The target is a transporter from Hyphomicrobiales.

Target sequence: MSRYTVQITNGTTTDDEGTIGYDRPLRTFFLQAFPDPETDECALWLGAFLEEYPTLESIIEAARTQGYEVRGLTKEMMLAMLKEAGPPHPPSLGERLGIVR

Starting antibody Fv, with heavy (H:) and light (L:) chains each numbered sequentially: VH: EVQLQESGPSLVKPSQTLSLTCSVTGDSVTNYYWSWIRKFPGNKLEYMGYIYGGGHTYYHPSLKSRISITRDTSKNQYYLQLNSVTTEDTATYYCARFPFIYWGQGTSVTVSS VL: DIVLTQSPATLSVTPGDSVSLSCRASQSVDSALHWYQQKSHESPRLLIKYASQRASGIPSRFSGSGSGTDFTLSINSVETEDFGMYFCQQSFTRPITFGGGTKLEIK

Computed backbone of the complex, before any changes:
């Protein structure tokens, strides 16, 4: 599982220690930000379940739909995550028809 | 500290709608996955569904035709509605935040004529 | 749905014994398997997340192991406050499912 630090912001609340990566067992990109200091669980958590976000574009768009922008994502990070993801698996029916490209 | 508390009727007649409220303190219902889970007589747990993020919901497929989970961000509450109940819906209902570290105390609901 | 089968249904032990509780998944859940304790008159309490990670505040006598389909919760030197129900739960894929539970009781 790769993890890279990025900035996650909605214009009023910002987490400079947000995390983006690819989870190989779940076959999904994931995004986490705004951890609960007592439990370490994140208030923003995309990619918690099997095959939710099979492409980097799909998770970036899902974040935007919730009002968040991902900043500081470098080409090196993107290429590393894409290499780990490999060829995409078929997304769920809802994802193929839904809000992701 | 995050706290969740269920409220609603303890007795509902068959064919009616079960409506429960979860009041949340210590965090916003606009963050995290906010879930309903029930425990049947005999200690069987069933995950019912969640509301997340911008109001996106997920429902257990066996309940999808009769369940609704909504929220009111101004009251910091989220709600369960379960339509057309039968005696098989008799259970203790919990609100909980995924991953289920925080749970409400549970509320016992009996479906009986 | 992924079915989680817990065994044994009941485990009777004396305080100080070490025990293992089993959870088997009908298909792989990788490491997305979690363990809960529920005592009488209480809500469930998270013990172990992601097969082996103790939740905050959980005593070190609790440990978890396994991946894929076979998982174990171990309690080294059971204490009197440990008696109650234990459930496994998977979050690998929706719907989220729970095991049927193991009752840990005093011998």
């Amino acid at each position: 599982m790769s993890r890279y630090t990025v900035q996650i912001t909605n214009g009023t609340t910002t987490d400079d220690e947000g995390t983006i990566g690819y989870d190989r067992p779940l076959r999904t990109f994931f995004l986490q930000a705004f951890p609960d200091p007592e439990t370490d669980e994140c208030a923003l958590w995309l990619g918690a379940f099997l095959e939710e976000y099979p492409t980097l574009e799909s998770i970036i768009e899902a974040a935007r739909t919730q009002g968040y922008e991902v900043r500081g994502l470098t080409k090196e990070m993107m290429l590393a995550m894409l290499k780990e993801a490999g060829p995409p698996h078929p997304p769920s029916l809802g994802e193929r028809l839904g809000i992701v490209r | 500290e995050v706290q969740l508390q269920e409220s609603g009727p303890s007795l509902v007649k068959p064919s009616q709608t079960l409506s429960l409220t979860c009041s949340v303190t210590g965090d916003s219902v606009t963050n995290y996955y906010w879930s309903w889970i029930r425990k049947f007589p005999g200690n069987k747990l069933e995950y019912m569904g969640y509301i997340y993020g911008g109001g996106h919901t997920y429902y257990h497929p066996s309940l999808k035709s009769r369940i609704s989970i909504t929220r009111d961000t101004s009251k910091n509450q989220y709600y369960l509605q379960l339509n057309s109940v039968t005696t098989e819906d008799t259970a203790t209902y919990y609100c909980a935040r995924f991953p289920f570290i925080y749970w409400g105390q549970g509320t016992s609901v009996t479906v009986s004529s | 749905d992924i079915v989680l089968t817990q065994s044994p249904a009941t485990l009777s032990v004396t305080p100080g014994d070490s025990v293992s509780l089993s959870c088997r998944a009908s298909q792989s859940v990788d490491s997305a398997l979690h363990w809960y304790q529920q005592k009488s008159h209480e809500s469930p309490r998270l013990l172990i997340k992601y097969a082996s990670q103790r939740a905050s505040g959980i005593p070190s006598r609790f440990s978890g192991s396994g991946s894929g389909t076979d998982f174990t919760l171990s309690i080294n030197s059971v204490e009197t406050e440990d008696f109650g129900m234990y459930f496994c739960q998977q979050s690998f894929t929706r719907p989220i499912t729970f095991g049927g539970g193991t009752k840990l009781e005093i011998k």

All structures and binding changes here are computed predictions, not measurements.

## Variant 1: H:P99Y

In the starting design, the first baseline, H:Pro99 of CDR-H3 rests against target Glu41 and Trp45. What does tyrosine do here?

Prediction: Binding is predicted to be much worse. No reliable pose emerges, perhaps because a bulky ring fits poorly in proline's compact space.

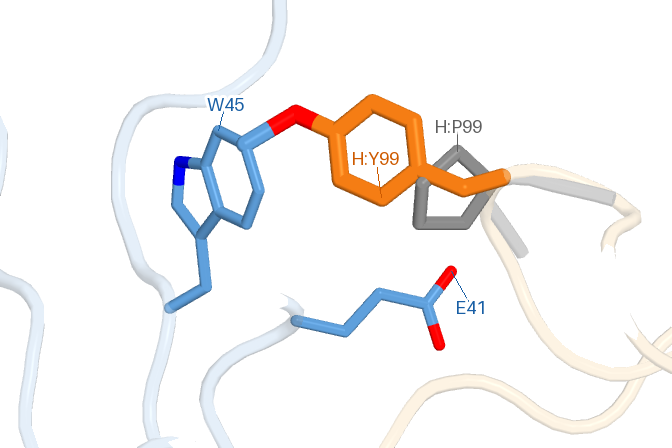
H:P99Y beside target Glu41 and Trp45, with the old side chain gray, the new one orange and target residues blue. These views use one predicted model apiece and draw its polar contacts as dashes; the text counts only contacts that most of the models share.

## Variant 2: H:R97T

H:Arg97 in CDR-H3 forms a salt bridge with target Asp36. What follows from a change to threonine?

Prediction: Predicted affinity is far lower, and the binder cannot be placed with confidence. Short, neutral threonine cannot form the salt bridge, which probably helps anchor the loop.

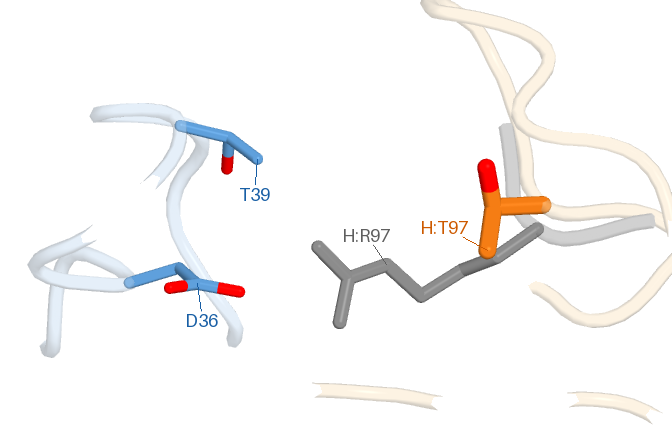
H:R97T, laid onto the baseline pose, with target Asp36 and Thr39.

## Variant 3: L:R94H

L:Arg94 in CDR-L3 lies against target Phe49. How does histidine compare?

Prediction: The change is predicted to destabilize the complex severely. The pose is uncertain, but histidine may lack the reach or dependable positive charge this site needs.

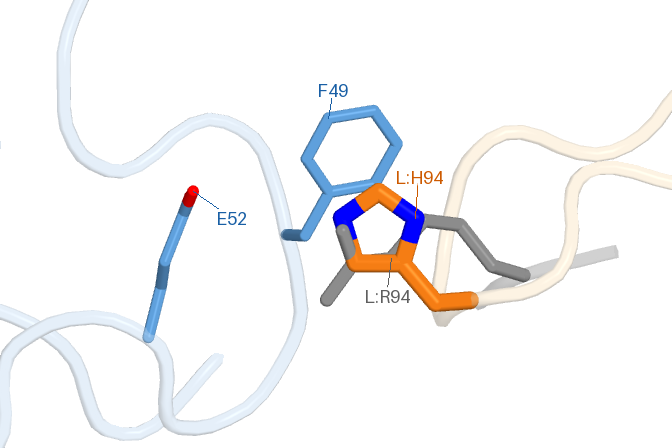
L:R94H with target Phe49 and Glu52.

## Variant 4: L:Y50D

L:Tyr50 in CDR-L2 only grazes target Trp45. What if it becomes aspartate?

Prediction: This is predicted to impair binding greatly, and no dependable pose results. Replacing an aromatic ring with a charge beside tryptophan may be costly, though the faint original contact explains little.

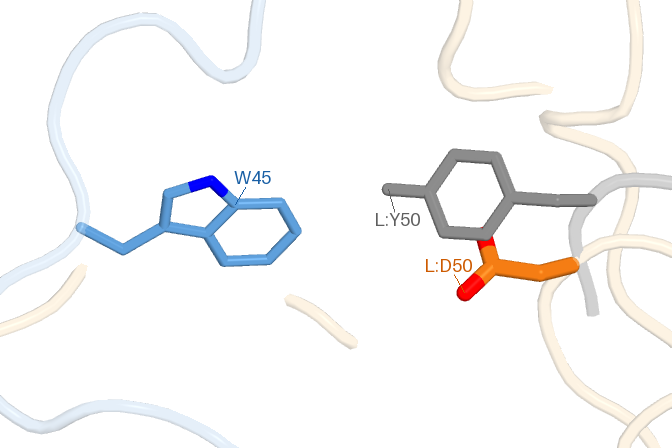
L:Y50D with target Trp45.

## Variant 5: H:P99G

How does glycine fare in place of H:Pro99, which touches target Glu41 and Trp45?

Prediction: The variant is predicted to bind far worse and has no convincing pose. Since both a larger and a smaller residue do badly, proline probably supplies a particular shape and backbone constraint.

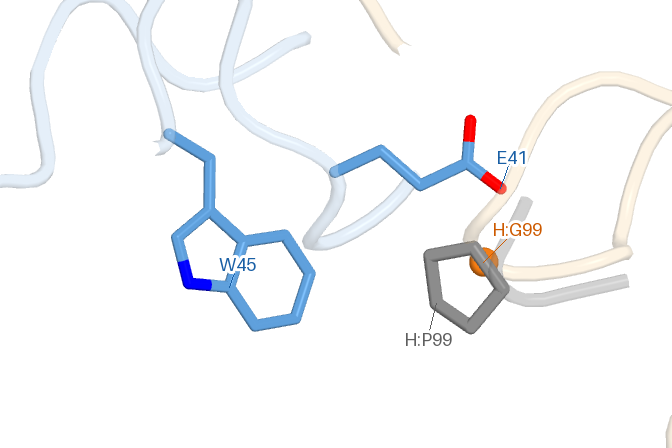
H:P99G with target Glu41 and Trp45.

## Variant 6: L:F92M

L:Phe92 in CDR-L3 nestles against target Pro25, Leu26 and Leu50, and shares a backbone hydrogen bond with Leu50. What happens with methionine?

Prediction: Predicted affinity is lower, so the baseline stays. Methionine keeps the backbone bond and the Leu26 contact but loses the other packing. A broad ring seems to cover this hydrophobic patch better than a thin chain.

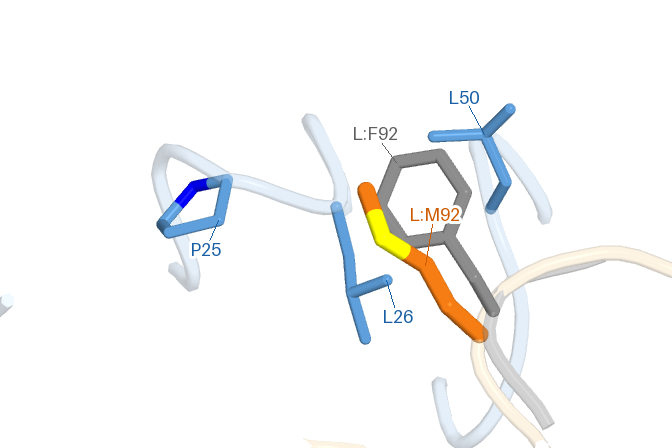
L:F92M with target Pro25, Leu26 and Leu50.

## Variant 7: L:R94I

L:Arg94 contacts target Phe49. What is the effect of hydrophobic isoleucine?

Prediction: The modelled interface deteriorates sharply. Isoleucine still touches Phe49, but H:Tyr50 no longer does. As with histidine, the result suggests that arginine's length or charge matters.

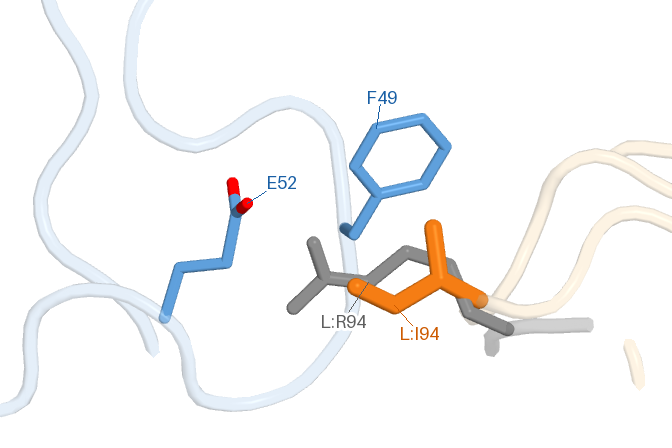
L:R94I with target Phe49 and Glu52.

## Variant 8: H:Y50S

H:Tyr50 in CDR-H2 also leans on target Phe49. What does serine do?

Prediction: It is predicted to impair binding severely. Serine makes no lasting target contact, H:Tyr33 loses Phe49, and H:Tyr52 loses both target Leu46 and its hydrogen bond to the Trp45 backbone. The ring probably braces its aromatic neighbours.

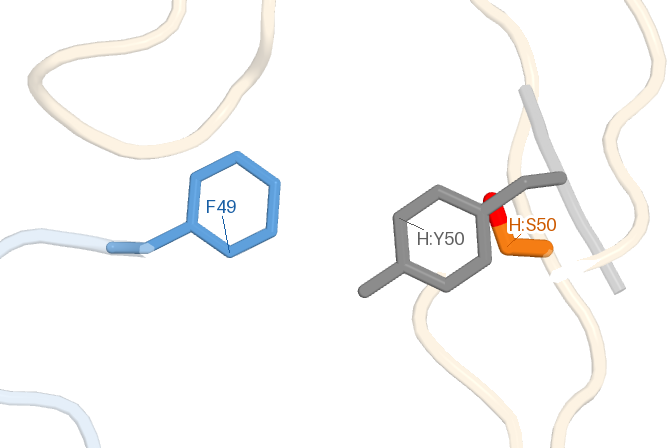
H:Y50S with target Phe49.

## Variant 9: H:I101Y

H:Ile101 in CDR-H3 sits against target Thr39 and Glu41. How does tyrosine fare?

Prediction: The variant is predicted to bind better and becomes the baseline. Tyrosine keeps the Thr39 contact but not the packing against Glu41. A ring with a polar tip may suit this polar loop, although the contacts do not explain the gain.

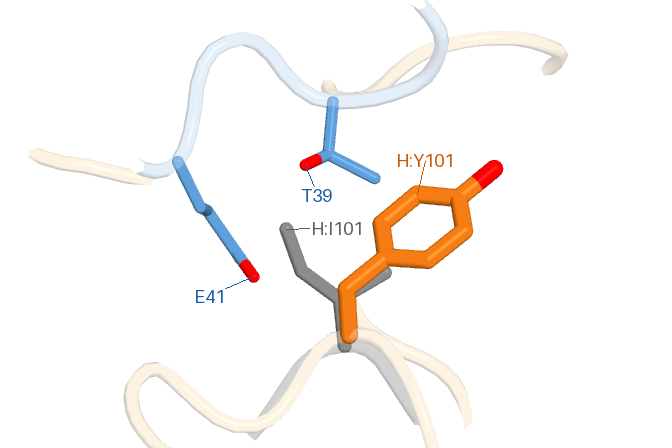
H:I101Y with target Thr39 and Glu41.

## Variant 10: H:Y32L

H:Tyr32 in CDR-H1 lies along target Glu41, Cys42 and Ala43, with a backbone hydrogen bond to Ala43. What if leucine takes its place?

Prediction: Predicted affinity is much lower, and the model finds no trustworthy pose. Branched leucine probably cannot span this stretch as a flat ring does.

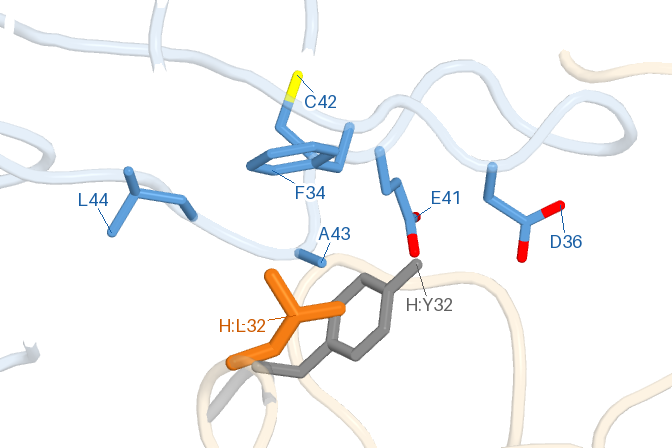
H:Y32L, laid onto the baseline pose, with target residues including Glu41, Cys42 and Ala43.

## Variant 11: H:Y33R

H:Tyr33 in CDR-H1 touches target Trp45 and Phe49 and hydrogen-bonds to the Trp45 backbone. What comes of arginine here?

Prediction: The modelled interface improves, and the change joins the baseline. Arginine retains the hydrogen bond and the Phe49 contact, and adds a salt bridge to target Glu52. Elsewhere, H:Phe98 reaches target Ala48, L:Ser56 hydrogen-bonds to target Glu38, and H:Asp27 no longer sits near the like charge of target Asp36. A better charge match with this acidic surface may contribute.

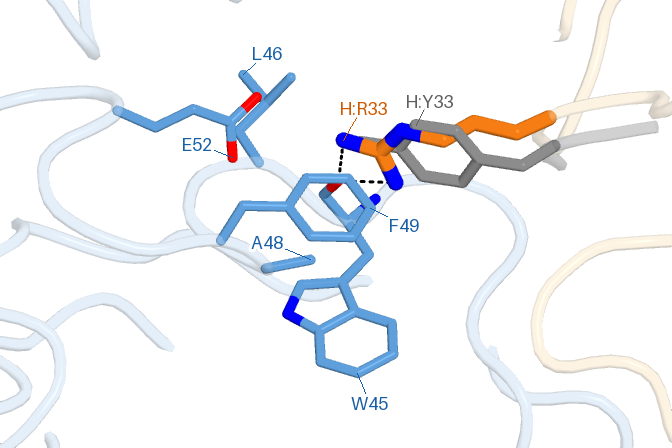
H:Y33R with target residues including Trp45, Phe49 and Glu52.

## Variant 12: H:G53N

H:Gly53 in CDR-H2 just brushes target Gln66. What happens with asparagine?

Prediction: The change is predicted to stabilize the complex and is carried forward. Asparagine rests against Gln66 and hydrogen-bonds to it. H:Tyr32 and H:Tyr52 gain hydrogen bonds to the target backbone at Glu41 and Ala43, respectively. These bonds seem to outweigh the packing lost between H:Arg33 and target Phe49, and between H:Tyr52 and target Leu46.

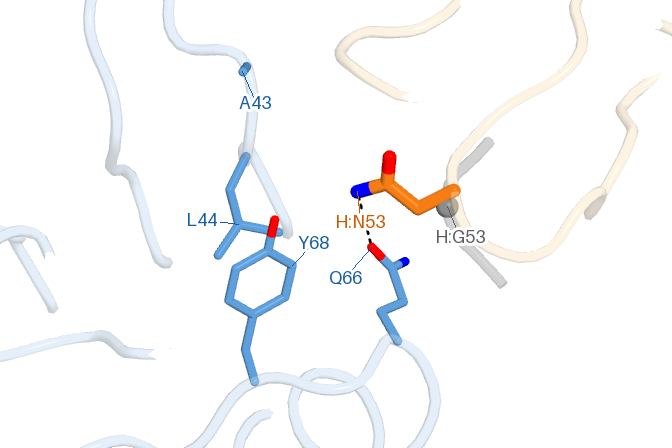
H:G53N with target Ala43, Leu44, Gln66 and Tyr68.

## Variant 13: L:Y50M

L:Tyr50 makes only glancing contact with target Trp45. How does methionine compare?

Prediction: The variant is predicted to bind worse and is set aside. Methionine has no stable target contact. L:Lys49 gains a salt bridge to target Glu41, but H:Arg97 loses its own, and H:Tyr101 loses its backbone hydrogen bond to that residue. Together with the aspartate result, this suggests that tyrosine supports the interface indirectly.

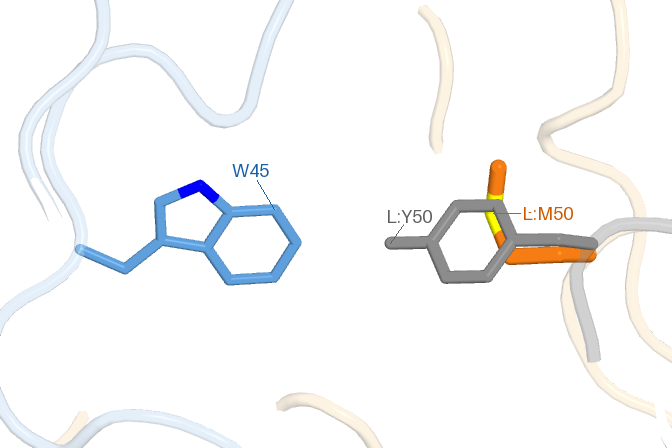
L:Y50M with target Trp45.

## Variant 14: H:Y32L

H:Tyr32 now hydrogen-bonds to the backbone of target Glu41 while covering Glu41, Cys42 and Ala43. What does leucine do on this baseline?

Prediction: The modelled interface deteriorates greatly. Leucine touches only Ala43, H:Tyr52 loses its bond to that residue, and H:Tyr101 loses its Thr39 packing and Glu41 bond. A new hydrogen bond from H:Asn31 to target Tyr68 apparently cannot make up for the missing ring and hydroxyl.

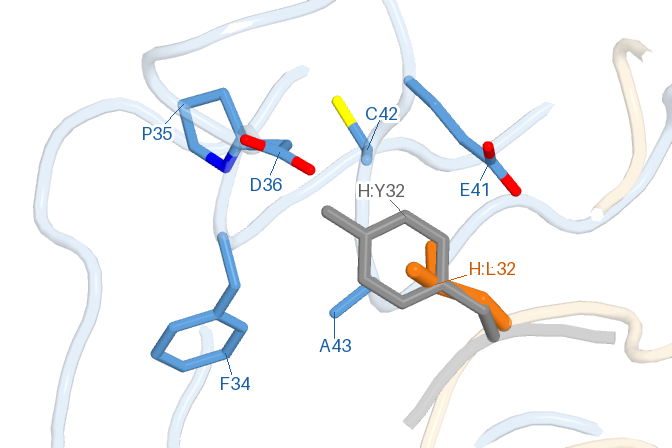
H:Y32L with target residues including Glu41, Cys42 and Ala43.

## Variant 15: H:P99Y

H:Pro99 still meets target Glu41 and Trp45. How does tyrosine fare in the current baseline?

Prediction: It is predicted to destabilize the complex strongly. Tyrosine touches the same residues, but H:Phe98 loses Trp45, and H:Tyr32 and H:Tyr52 lose their bonds to the Glu41 and Ala43 backbone. Proline's shape probably lets the surrounding residues seat properly.

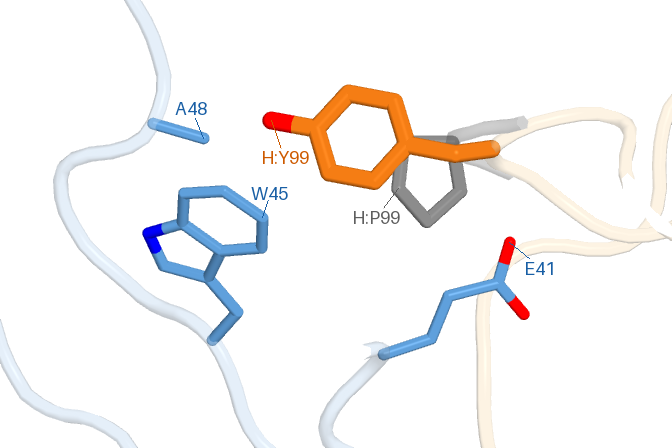
H:P99Y with target Glu41, Trp45 and Ala48.

## Variant 16: L:F92N

L:Phe92 covers target Pro25, Leu26 and Leu50, bonding backbone to backbone with Leu50. What if it becomes asparagine?

Prediction: Predicted affinity is far lower. Only the backbone bond survives at this position. H:Asn53 switches its hydrogen bond from target Gln66 to Tyr68, H:Tyr32 loses its Glu41 bond, and H:Pro99 loses Trp45. A small polar amide likely abandons the hydrophobic patch that methionine partly covers.

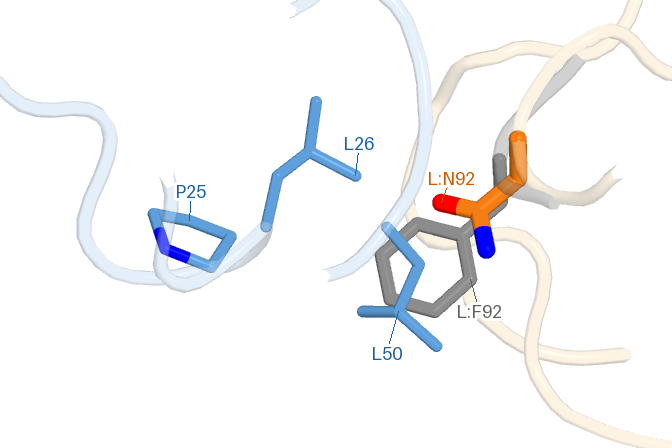
L:F92N with target Pro25, Leu26 and Leu50.

## Variant 17: H:R33Y

In this baseline, H:Arg33 hydrogen-bonds to the backbone of target Trp45. What follows from a return to tyrosine?

Prediction: The variant is predicted to bind much worse, so arginine stays. Tyrosine keeps the bond and regains target Phe49, while H:Tyr52 regains Leu46. However, H:Asp27 again approaches target Asp36, and H:Tyr32 and H:Tyr52 lose their bonds to Glu41 and Ala43. Because H:Arg33 no longer pairs with Glu52 in the baseline, its advantage may lie in how it positions the heavy-chain loops.

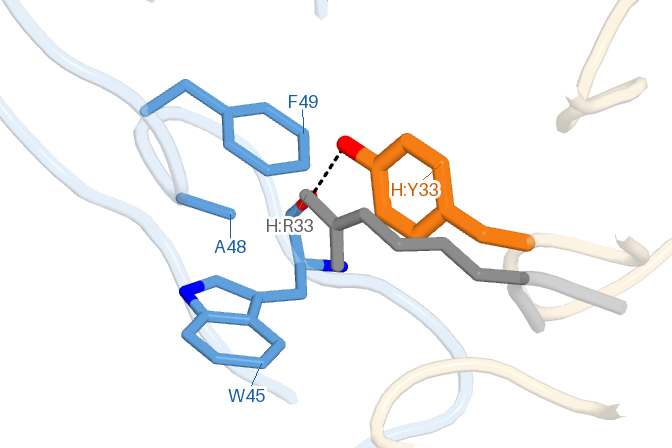
H:R33Y with target Trp45, Ala48 and Phe49.

## The final design

The best design is H:Y33R + H:G53N + H:I101Y. It is predicted to bind far better than the start, and its interface is modelled with confidence.

Final sequence: VH: EVQLQESGPSLVKPSQTLSLTCSVTGDSVTNYRWSWIRKFPGNKLEYMGYIYNGGHTYYHPSLKSRISITRDTSKNQYYLQLNSVTTEDTATYYCARFPFYYWGQGTSVTVSS VL: DIVLTQSPATLSVTPGDSVSLSCRASQSVDSALHWYQQKSHESPRLLIKYASQRASGIPSRFSGSGSGTDFTLSINSVETEDFGMYFCQQSFTRPITFGGGTKLEIK

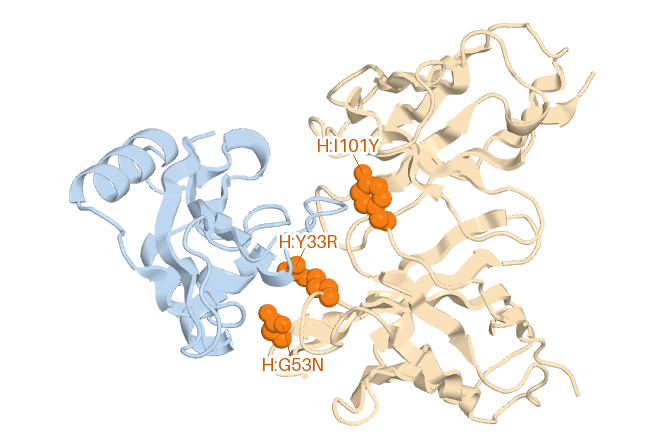
The whole final complex, with the target pale blue, the binder pale orange and side chains that differ from the start as orange spheres.

## What does this target want from a binder?

The predictions favor positive charge facing the target's acidic loops. In the final model, H:Arg97 pairs with Asp36 and Glu41, and L:Arg94 with Glu52. They also favor side chains that donate hydrogen bonds: H:Tyr32, H:Arg33 and H:Tyr52 engage the target backbone between Glu41 and Trp45, while H:Asn53 reaches Gln66.

Aromatic rings carry much of the modelled packing, with L:Phe92 on target Pro25, Leu26 and Leu50, H:Tyr50 and H:Phe98 around Phe49, and H:Tyr101 along Thr39 and Glu41. Compact H:Pro99 and aromatic L:Tyr50 are preferred over the replacements tried, probably because they support their neighbours.

The predictions argue against trading the tested rings at H:32, H:50, L:50 and L:92 for smaller or flexible side chains, removing the interface arginines, or putting tyrosine or glycine at H:99.